Mutating a minibinder against a nucleotidyltransferase domain-containing protein from an Omnitrophica bacterium

Target sequence: MVKTKPQLRAIVKRLVAQLEEKSIFVQKLILFGSYVTGKAEEYSDMDIAVISDSFRGKGILKRQELLGEALYSLGEPIEALGYTVSEYRNIKPASFLSEIISSGKVIYSKN

Starting binder sequence: MSSAFKEIIKKMKEIVESYDRDDVEEAVEEIREKAKELDSDNKKERFIARQMLAVLKKLVKENQ

Computed backbone of the complex, before any changes:
Amino acid sequence: MVKTKPQLRAIVKRLVAQLEEKSIFVQKLILFGSYVTGKAEEYSDMDIAVISDSFRGKGILKRQELLGEALYSLGEPIEALGYTVSEYRNIKPASFLSEIISSGKVIYSKN
Amino acid sequence: MSSAFKEIIKKMKEIVESYDRDDVEEAVEEIREKAKELDSDNKKERFIARQMLAVLKKLVKENQ
Repeated sequence: MVKTKPQLRAIVKRLVAQLEEKSIFVQKLILFGSYVTGKAEEYSDMDIAVISDSFRGKGILKRQELLGEALYSLGEPIEALGYTVSEYRNIKPASFLSEIISSGKVIYSKN
Repeated sequence: MSSAFKEIIKKMKEIVESYDRDDVEEAVEEIREKAKELDSDNKKERFIARQMLAVLKKLVKENQ
């Protein structure tokens, strides 16, 4: 079922809390994919980019393992990708991250 | 960690480390099918595999 704005806000709060419990300190969350393009269906995963300095020095598979360990108990159909703050600030043209930033929606940003 | 999950992780590492392979799409689909074989008692492992498969989708797109 496609999430309402109140449901999305509740999910964001839980997501940040679960990540922080595992020492992943979130700078930004960016929603992308079908939930943003309007193509989301009842069973669609939420595609979320997690921007965090906690991923510095970690390879892409390690970041995904950490995200899986932190989020498996959330109970929501989420696909998450981990990026560093440096990668977010120094976007490479034609990268997957550049597509996420151009078409996605920031749903959480730390002060 | 189950032996089936360990094999899935090993295969993912090989794909990521050798992303110039001609058969990347086929290998991704093979891993997706193997991940369906994880039972309900491996909920955590299935979820972790899904997060790692998201990386493979990224690599396929960036190598197009």

All structures here are predicted, and every binding outcome is computed from them rather than measured.

Problem 1. Lys58 and Glu62, in the binder's third helix, both touch target Phe96, and Glu62 hydrogen-bonds to its backbone. What do Lys58Gln and Glu62Asp do together? Solution. The design is predicted to bind better and becomes the parent sequence, the base for further mutations. Gln58 adds packing and a hydrogen bond with target Tyr83, while the shorter Asp62 keeps the backbone bond and meets target Ser95. Either change could account for the gain.

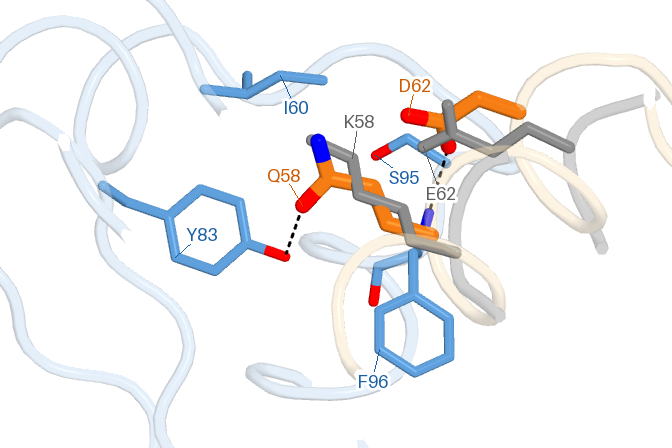
Lys58Gln and Glu62Asp near target Tyr83, Ser95 and Phe96, with old side chains gray, new ones orange and target residues blue. Each close-up shows one of several predicted models, with close polar atoms joined by dashes; the text counts only contacts that most of the models share.

Problem 2. Binder Ala35, in the second helix, has no lasting contact with the target. Does Ala35Thr matter? Solution. The mutation is computed to be favorable and is kept. Thr35 also stays clear of the target. Elsewhere, binder Leu56 meets target Leu61, and binder Lys57 loses its salt bridge to target Glu79. The contacts offer no clear explanation, so any benefit is presumably indirect.

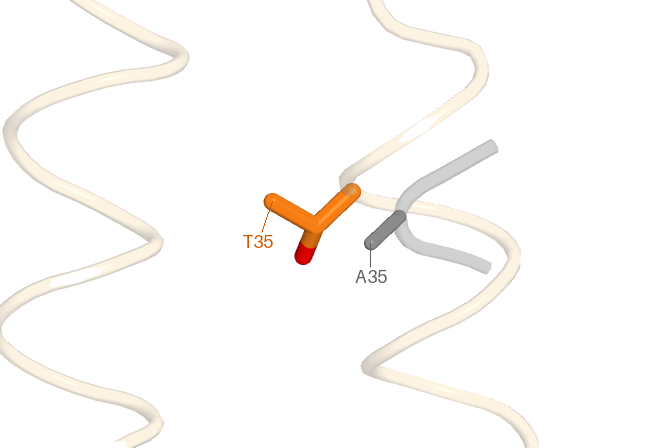
Ala35Thr, with no target residue close enough to be drawn.

Problem 3. In the binder's third helix, Phe47 rests against target Gly68, Leu71 and Tyr72, while Gln51 hydrogen-bonds to the backbone of target Ile78 and Ala80. How do Phe47Trp and Gln51His fare? Solution. The modelled interaction gets weaker, and the parent sequence stays. Trp47 retains only Tyr72. His51 touches more of the target but loses the Ile78 bond. Tryptophan may be too bulky to nestle against Gly68, though histidine could share the blame.

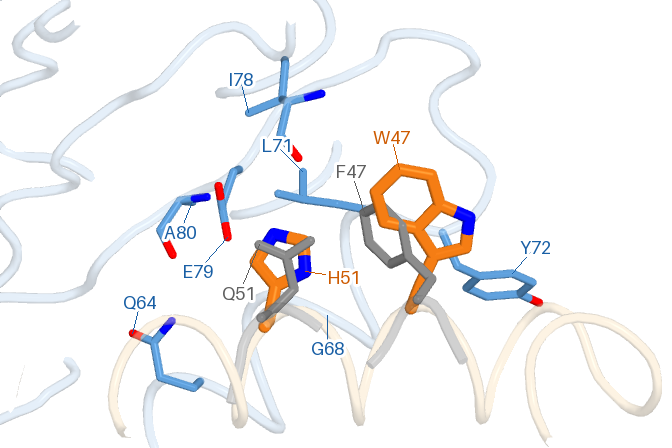
Phe47Trp and Gln51His beside target Gly68, Leu71, Tyr72, Ile78 and Ala80.

Problem 4. On the same binder helix, Lys44 touches target Tyr72 and Ala54 touches target Glu79. What follows from Lys44Arg with Ala54Val? Solution. Predicted binding is about the same, and neither is kept. Arg44 forms a salt bridge with target Glu69, and Val54 reaches target Leu81. However, binder Arg50 loses its bridge to target Asp45, and binder Asp62 its bond to target Phe96. Gains and losses may cancel.

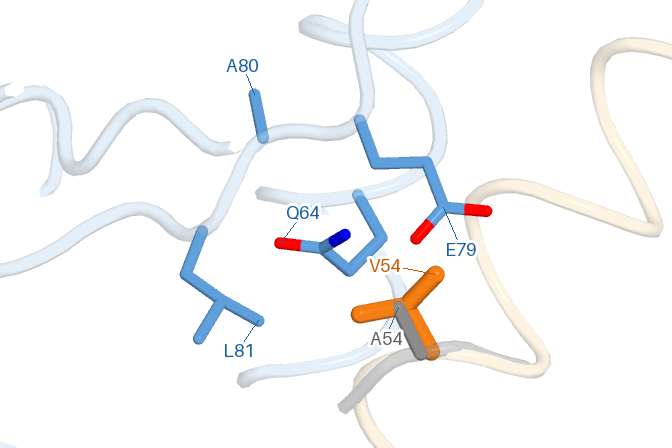
Ala54Val near target Glu79, Ala80 and Leu81.

Problem 5. Binder Gln58 hydrogen-bonds to target Tyr83 and touches target Phe96, while binder Leu59 lies against target Ile60. What is the effect of Gln58Phe and Leu59Ile? Solution. The pair is predicted to weaken binding and is dropped. Phe58 keeps the Phe96 contact but cannot make the hydrogen bond, and Ile59 loses touch with the target. Binder Asp62 also loses its backbone bond. A large ring or a differently branched neighbor may unsettle this end of the helix.

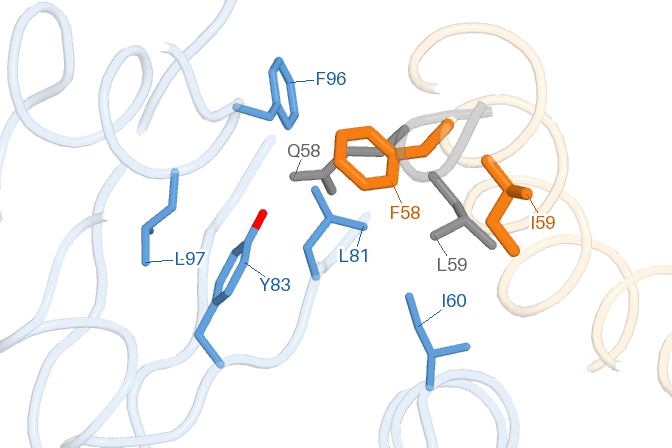
Gln58Phe and Leu59Ile near target Ile60, Tyr83 and Phe96.

Problem 6. Met12, in the binder's first helix, touches target Leu61, and binder Gln58 still meets target Tyr83 and Phe96. What happens with Met12Pro and Gln58Leu? Solution. The design is predicted to bind far worse and is discarded. No reliable arrangement of the complex emerges, so its contacts cannot be read. Proline lacks the backbone hydrogen a helix needs and is the likelier cause, although Leu58 is not tested alone.

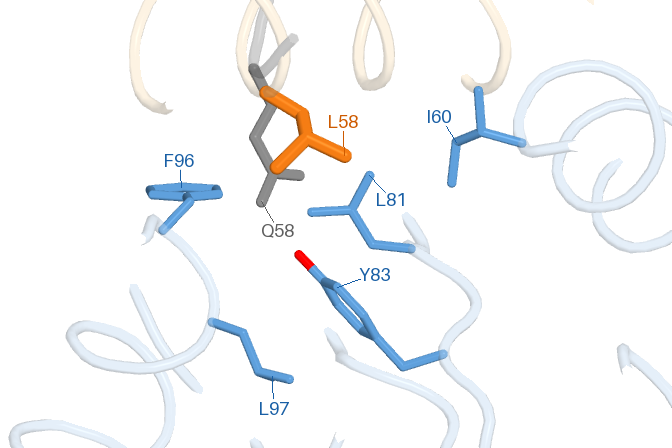
Gln58Leu near target Leu81, Tyr83 and Phe96.

Problem 7. In the binder's third helix, Val55 sits against target Ile60, Gln64 and Leu81, while Lys61 only grazes target Phe96 and Glu99. How do Val55Gly and Lys61His change things? Solution. The modelled interaction gets stronger, making this the parent sequence. Gly55 hardly reaches valine's former partners, but His61 lies against Phe96 and hydrogen-bonds to Glu99. A ring with polar nitrogens plausibly suits that aromatic and acidic pair. Whether glycine helps or is merely tolerated remains open.

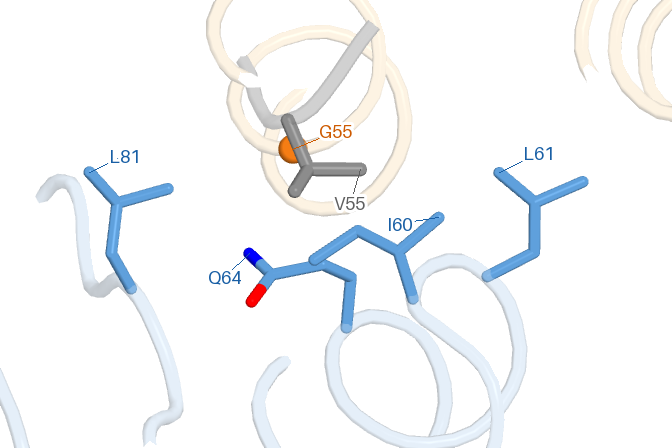
Val55Gly near target Ile60, Leu61, Gln64 and Leu81.

Problem 8. Binder Met12 and Met52 both touch target Leu61, and Met52 also meets target Gln64 and Glu65. What results from Met12Glu with Met52Phe? Solution. The combination is computed to be strongly unfavorable and is rejected. Glu12 makes no persistent target contact. Phe52 keeps methionine's partners, but binder Ile48 and Gln51 lose contact with target Glu65 and Gly68, respectively. A charge probably suits the greasy Leu61 poorly, and the rigid ring may displace its neighbors.

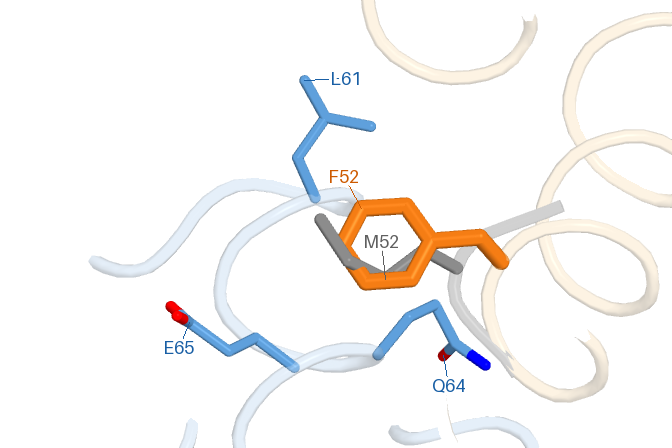
Met52Phe beside target Leu61, Gln64 and Glu65.

Problem 9. Binder Tyr19 lies in a loop without steady target contact, and binder Lys44 touches target Tyr72. Binder Gln51 bonds to the backbone of target Ile78 and Ala80, and binder Gln58 to target Tyr83. What do Tyr19Pro, Lys44His, Gln51Met and Gln58Ala do together? Solution. They are predicted to strengthen binding, and all enter the parent sequence. Pro19 stays off the interface, His44 keeps Tyr72, and Ala58 touches target Leu81 and Phe96. Met51 spreads across target Leu67, Gly68, Leu71, Glu79 and Ala80, keeping the backbone hydrogen bond with target Gln64. Nonpolar packing may outweigh the glutamines' lost hydrogen bonds, but no mutation is isolated.

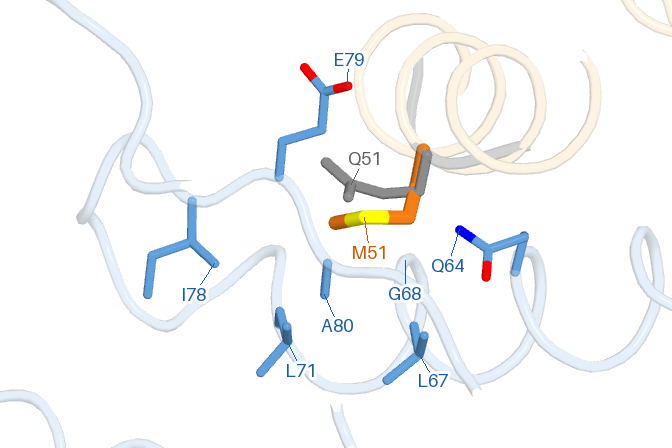
Gln51Met among target Gln64, Leu67, Gly68, Leu71, Glu79 and Ala80.

Problem 10. Binder Met12 touches target Leu61, binder Met51 lies between target Leu71 and Ala80, and binder Ala54 meets target Glu79. Binder His61 hydrogen-bonds to target Glu99. How do Met12Trp, Met51Phe, Ala54Trp and His61Tyr fare? Solution. The modelled interaction gets much weaker, so the parent sequence stands. Trp12 adds target Ile60, Phe51 keeps methionine's partners, and Trp54 extends to target Phe32, Leu81 and Phe96. Tyr61 loses the Glu99 bond, and binder Met52 loses target Gln64. So much added bulk may prevent a close fit despite the new contacts.

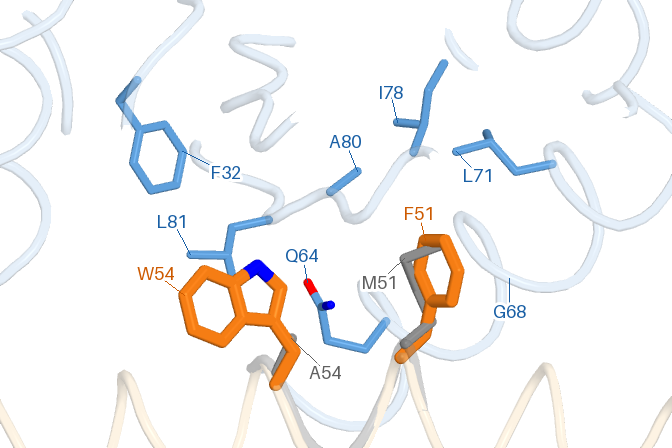
Met51Phe and Ala54Trp near target Phe32, Leu71, Ala80 and Leu81.

Problem 11. In the binder's third helix, Lys43 just brushes target Tyr72, and Leu59 now only skims target Ile60. Do Lys43Pro and Leu59Phe make a difference? Solution. Predicted binding is essentially unchanged, and the parent sequence is retained. Phe59 makes fuller contact with Ile60, while Pro43 remains marginal. Both positions appear peripheral, and proline is probably tolerated because it sits at the start of the helix.

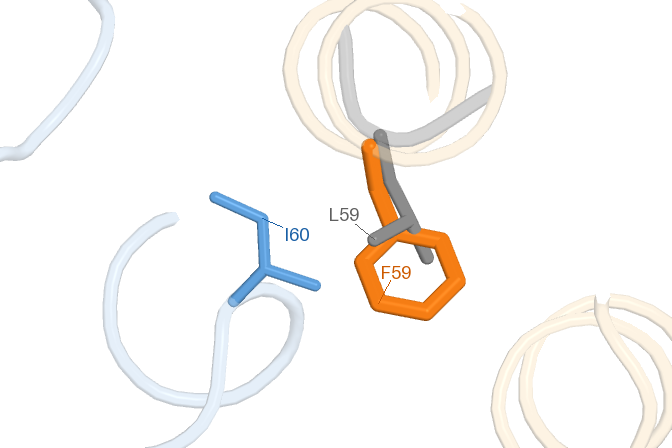
Leu59Phe beside target Ile60.

Problem 12. Val16, in the binder's first helix, touches target Leu61, while binder Ile48 covers target Glu65, Gly68 and Glu69. What comes of Val16Met and Ile48Asn? Solution. The design is predicted to bind worse and is set aside. Met16 adds target Ile60. Asn48 hydrogen-bonds to Glu69 but no longer packs against Glu65 or Glu69. An exposed hydrogen bond may be poor compensation for nonpolar coverage of the target helix, though Met16 could contribute too.

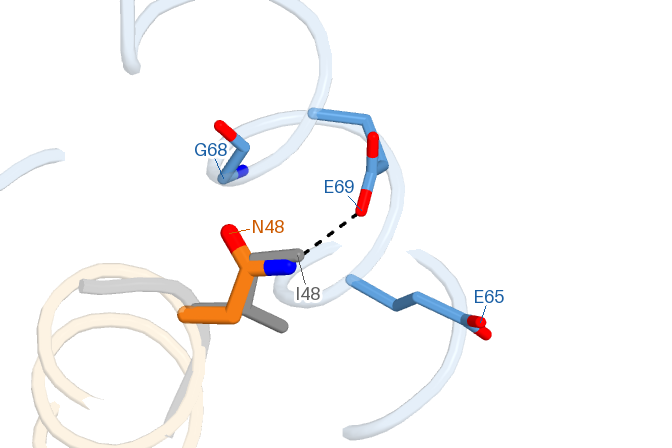
Ile48Asn beside target Glu65, Gly68 and Glu69.

Problem 13. Binder Met12 touches target Leu61, binder Phe47 and Met51 share target Gly68 and Leu71, and binder Asp62 bonds to the backbone of target Phe96. What is expected from Met12Ile, Phe47Leu, Met51Gly and Asp62Gly? Solution. The set is computed to be highly unfavorable and is not adopted. Ile12 and Leu47 keep the old partners. Gly51 retains only the backbone bond with target Gln64, and Gly62 loses its hold on the target. Removing those side chains probably empties the central patch and releases the helix end.

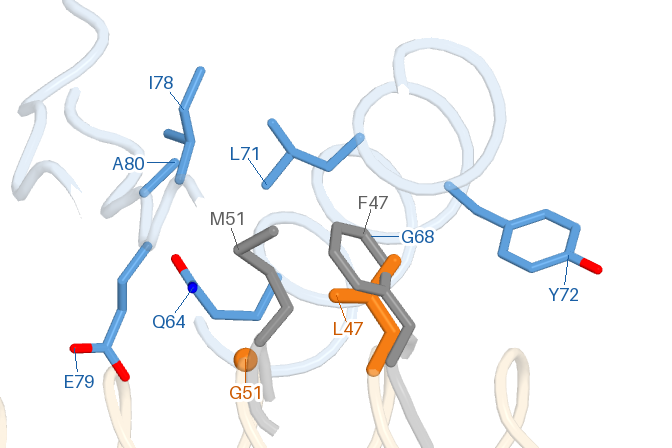
Met51Gly and Phe47Leu near target Gln64, Gly68, Leu71, Tyr72 and Ala80.

Problem 14. Binder Ile48 lies along target Glu65, Gly68 and Glu69. What does Ile48Val do alone? Solution. The modelled interaction holds about level, and isoleucine stays. Val48 touches the same residues, suggesting that a slightly smaller branched, nonpolar side chain covers this surface adequately.

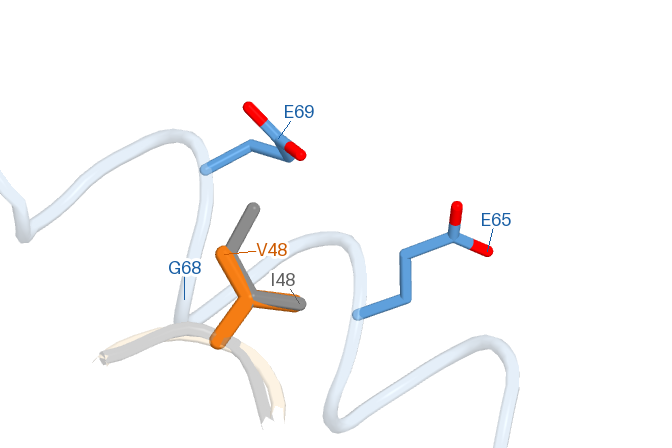
Ile48Val beside target Glu65, Gly68 and Glu69.

Problem 15. Binder Met12 meets target Leu61, binder Ile48 and Met51 flank target Gly68, and binder Ala54 touches target Glu79. How do Met12Phe, Ile48Val, Met51Phe and Ala54Val combine? Solution. They are predicted to weaken binding and are not carried forward. All keep their partners. Phe51 adds packing against target Gln64 and Val54 reaches target Leu81, but binder Met52 loses Gln64. Val48 is neutral alone and Val54 appears in a neutral pair, so suspicion falls on the phenylalanines, which may fit less well than flexible methionines.

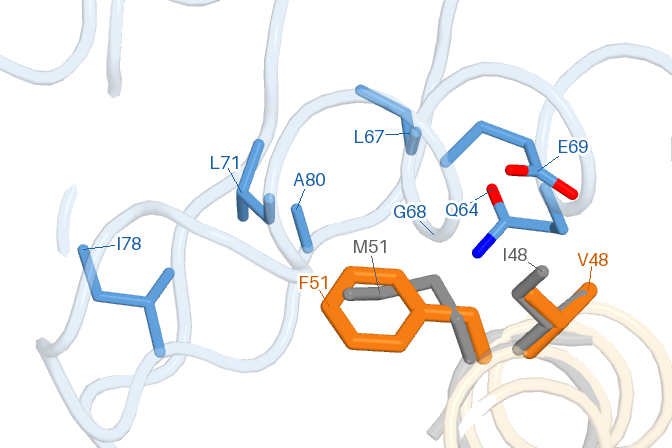
Met51Phe and Ile48Val near target Gln64, Leu67, Gly68, Glu69 and Leu71.

Problem 16. Asp39, in the binder's second helix, has no regular target contact, and binder Lys43 scarcely reaches target Tyr72. What do Asp39Arg and Lys43Pro do? Solution. The pair is computed to be roughly neutral and is not kept. Arg39 stays off the target, and Pro43 only grazes Tyr72. The charge reversal probably lies too far from the interface to matter.

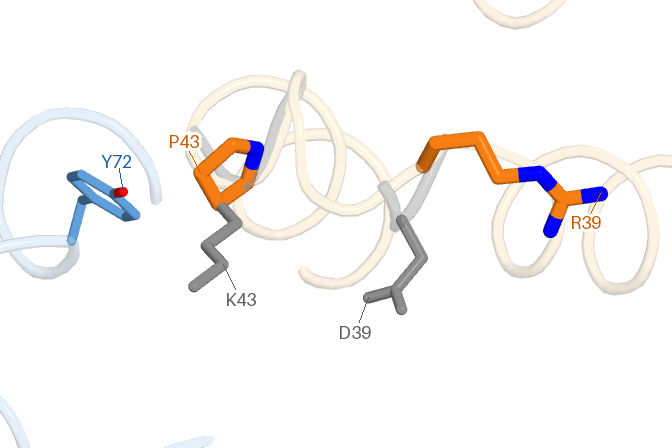
Lys43Pro and Asp39Arg, with target Tyr72.

The best design overall comes from Problem 9 and is predicted to bind far better than the start, with a confidently modelled interface. It carries Tyr19Pro, Ala35Thr, Lys44His, Gln51Met, Val55Gly, Lys58Ala, Lys61His and Glu62Asp.

Final binder sequence: MSSAFKEIIKKMKEIVESPDRDDVEEAVEEIREKTKELDSDNKHERFIARMMLAGLKALVHDNQ

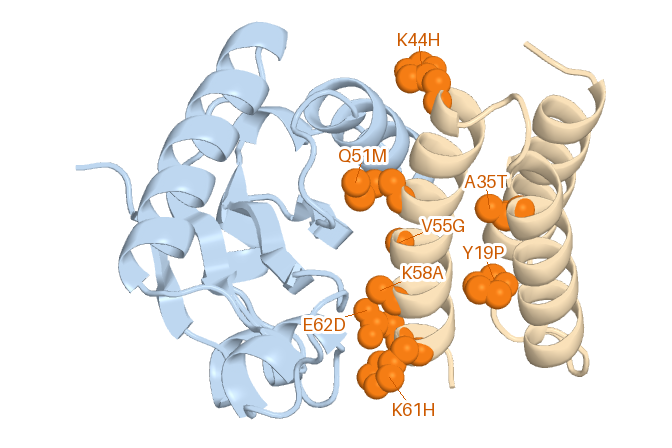
The final complex, with the target pale blue, the binder pale orange and side chains that differ from the start as orange spheres.

The predictions favor a binder whose third helix carries the interface, though most evidence comes from combined mutations. At its center, they favor flexible, nonpolar Met51 between target Leu67, Leu71 and Ala80, with Phe47 against target Gly68 and Tyr72, and isoleucine or valine at binder position 48. Binder Met12, Val16 and Met52 supply nonpolar cover for target Leu61.

Further along, the favored design has small residues at binder positions 54, 55 and 58. Its polar anchors are Arg50 to target Asp45, His61 to target Glu99, and Asp62 to the backbone of target Phe96. The predictions argue against proline or charge at binder position 12, asparagine at 48, glycine at 51 and 62 together, and crowding the interface with new aromatic rings.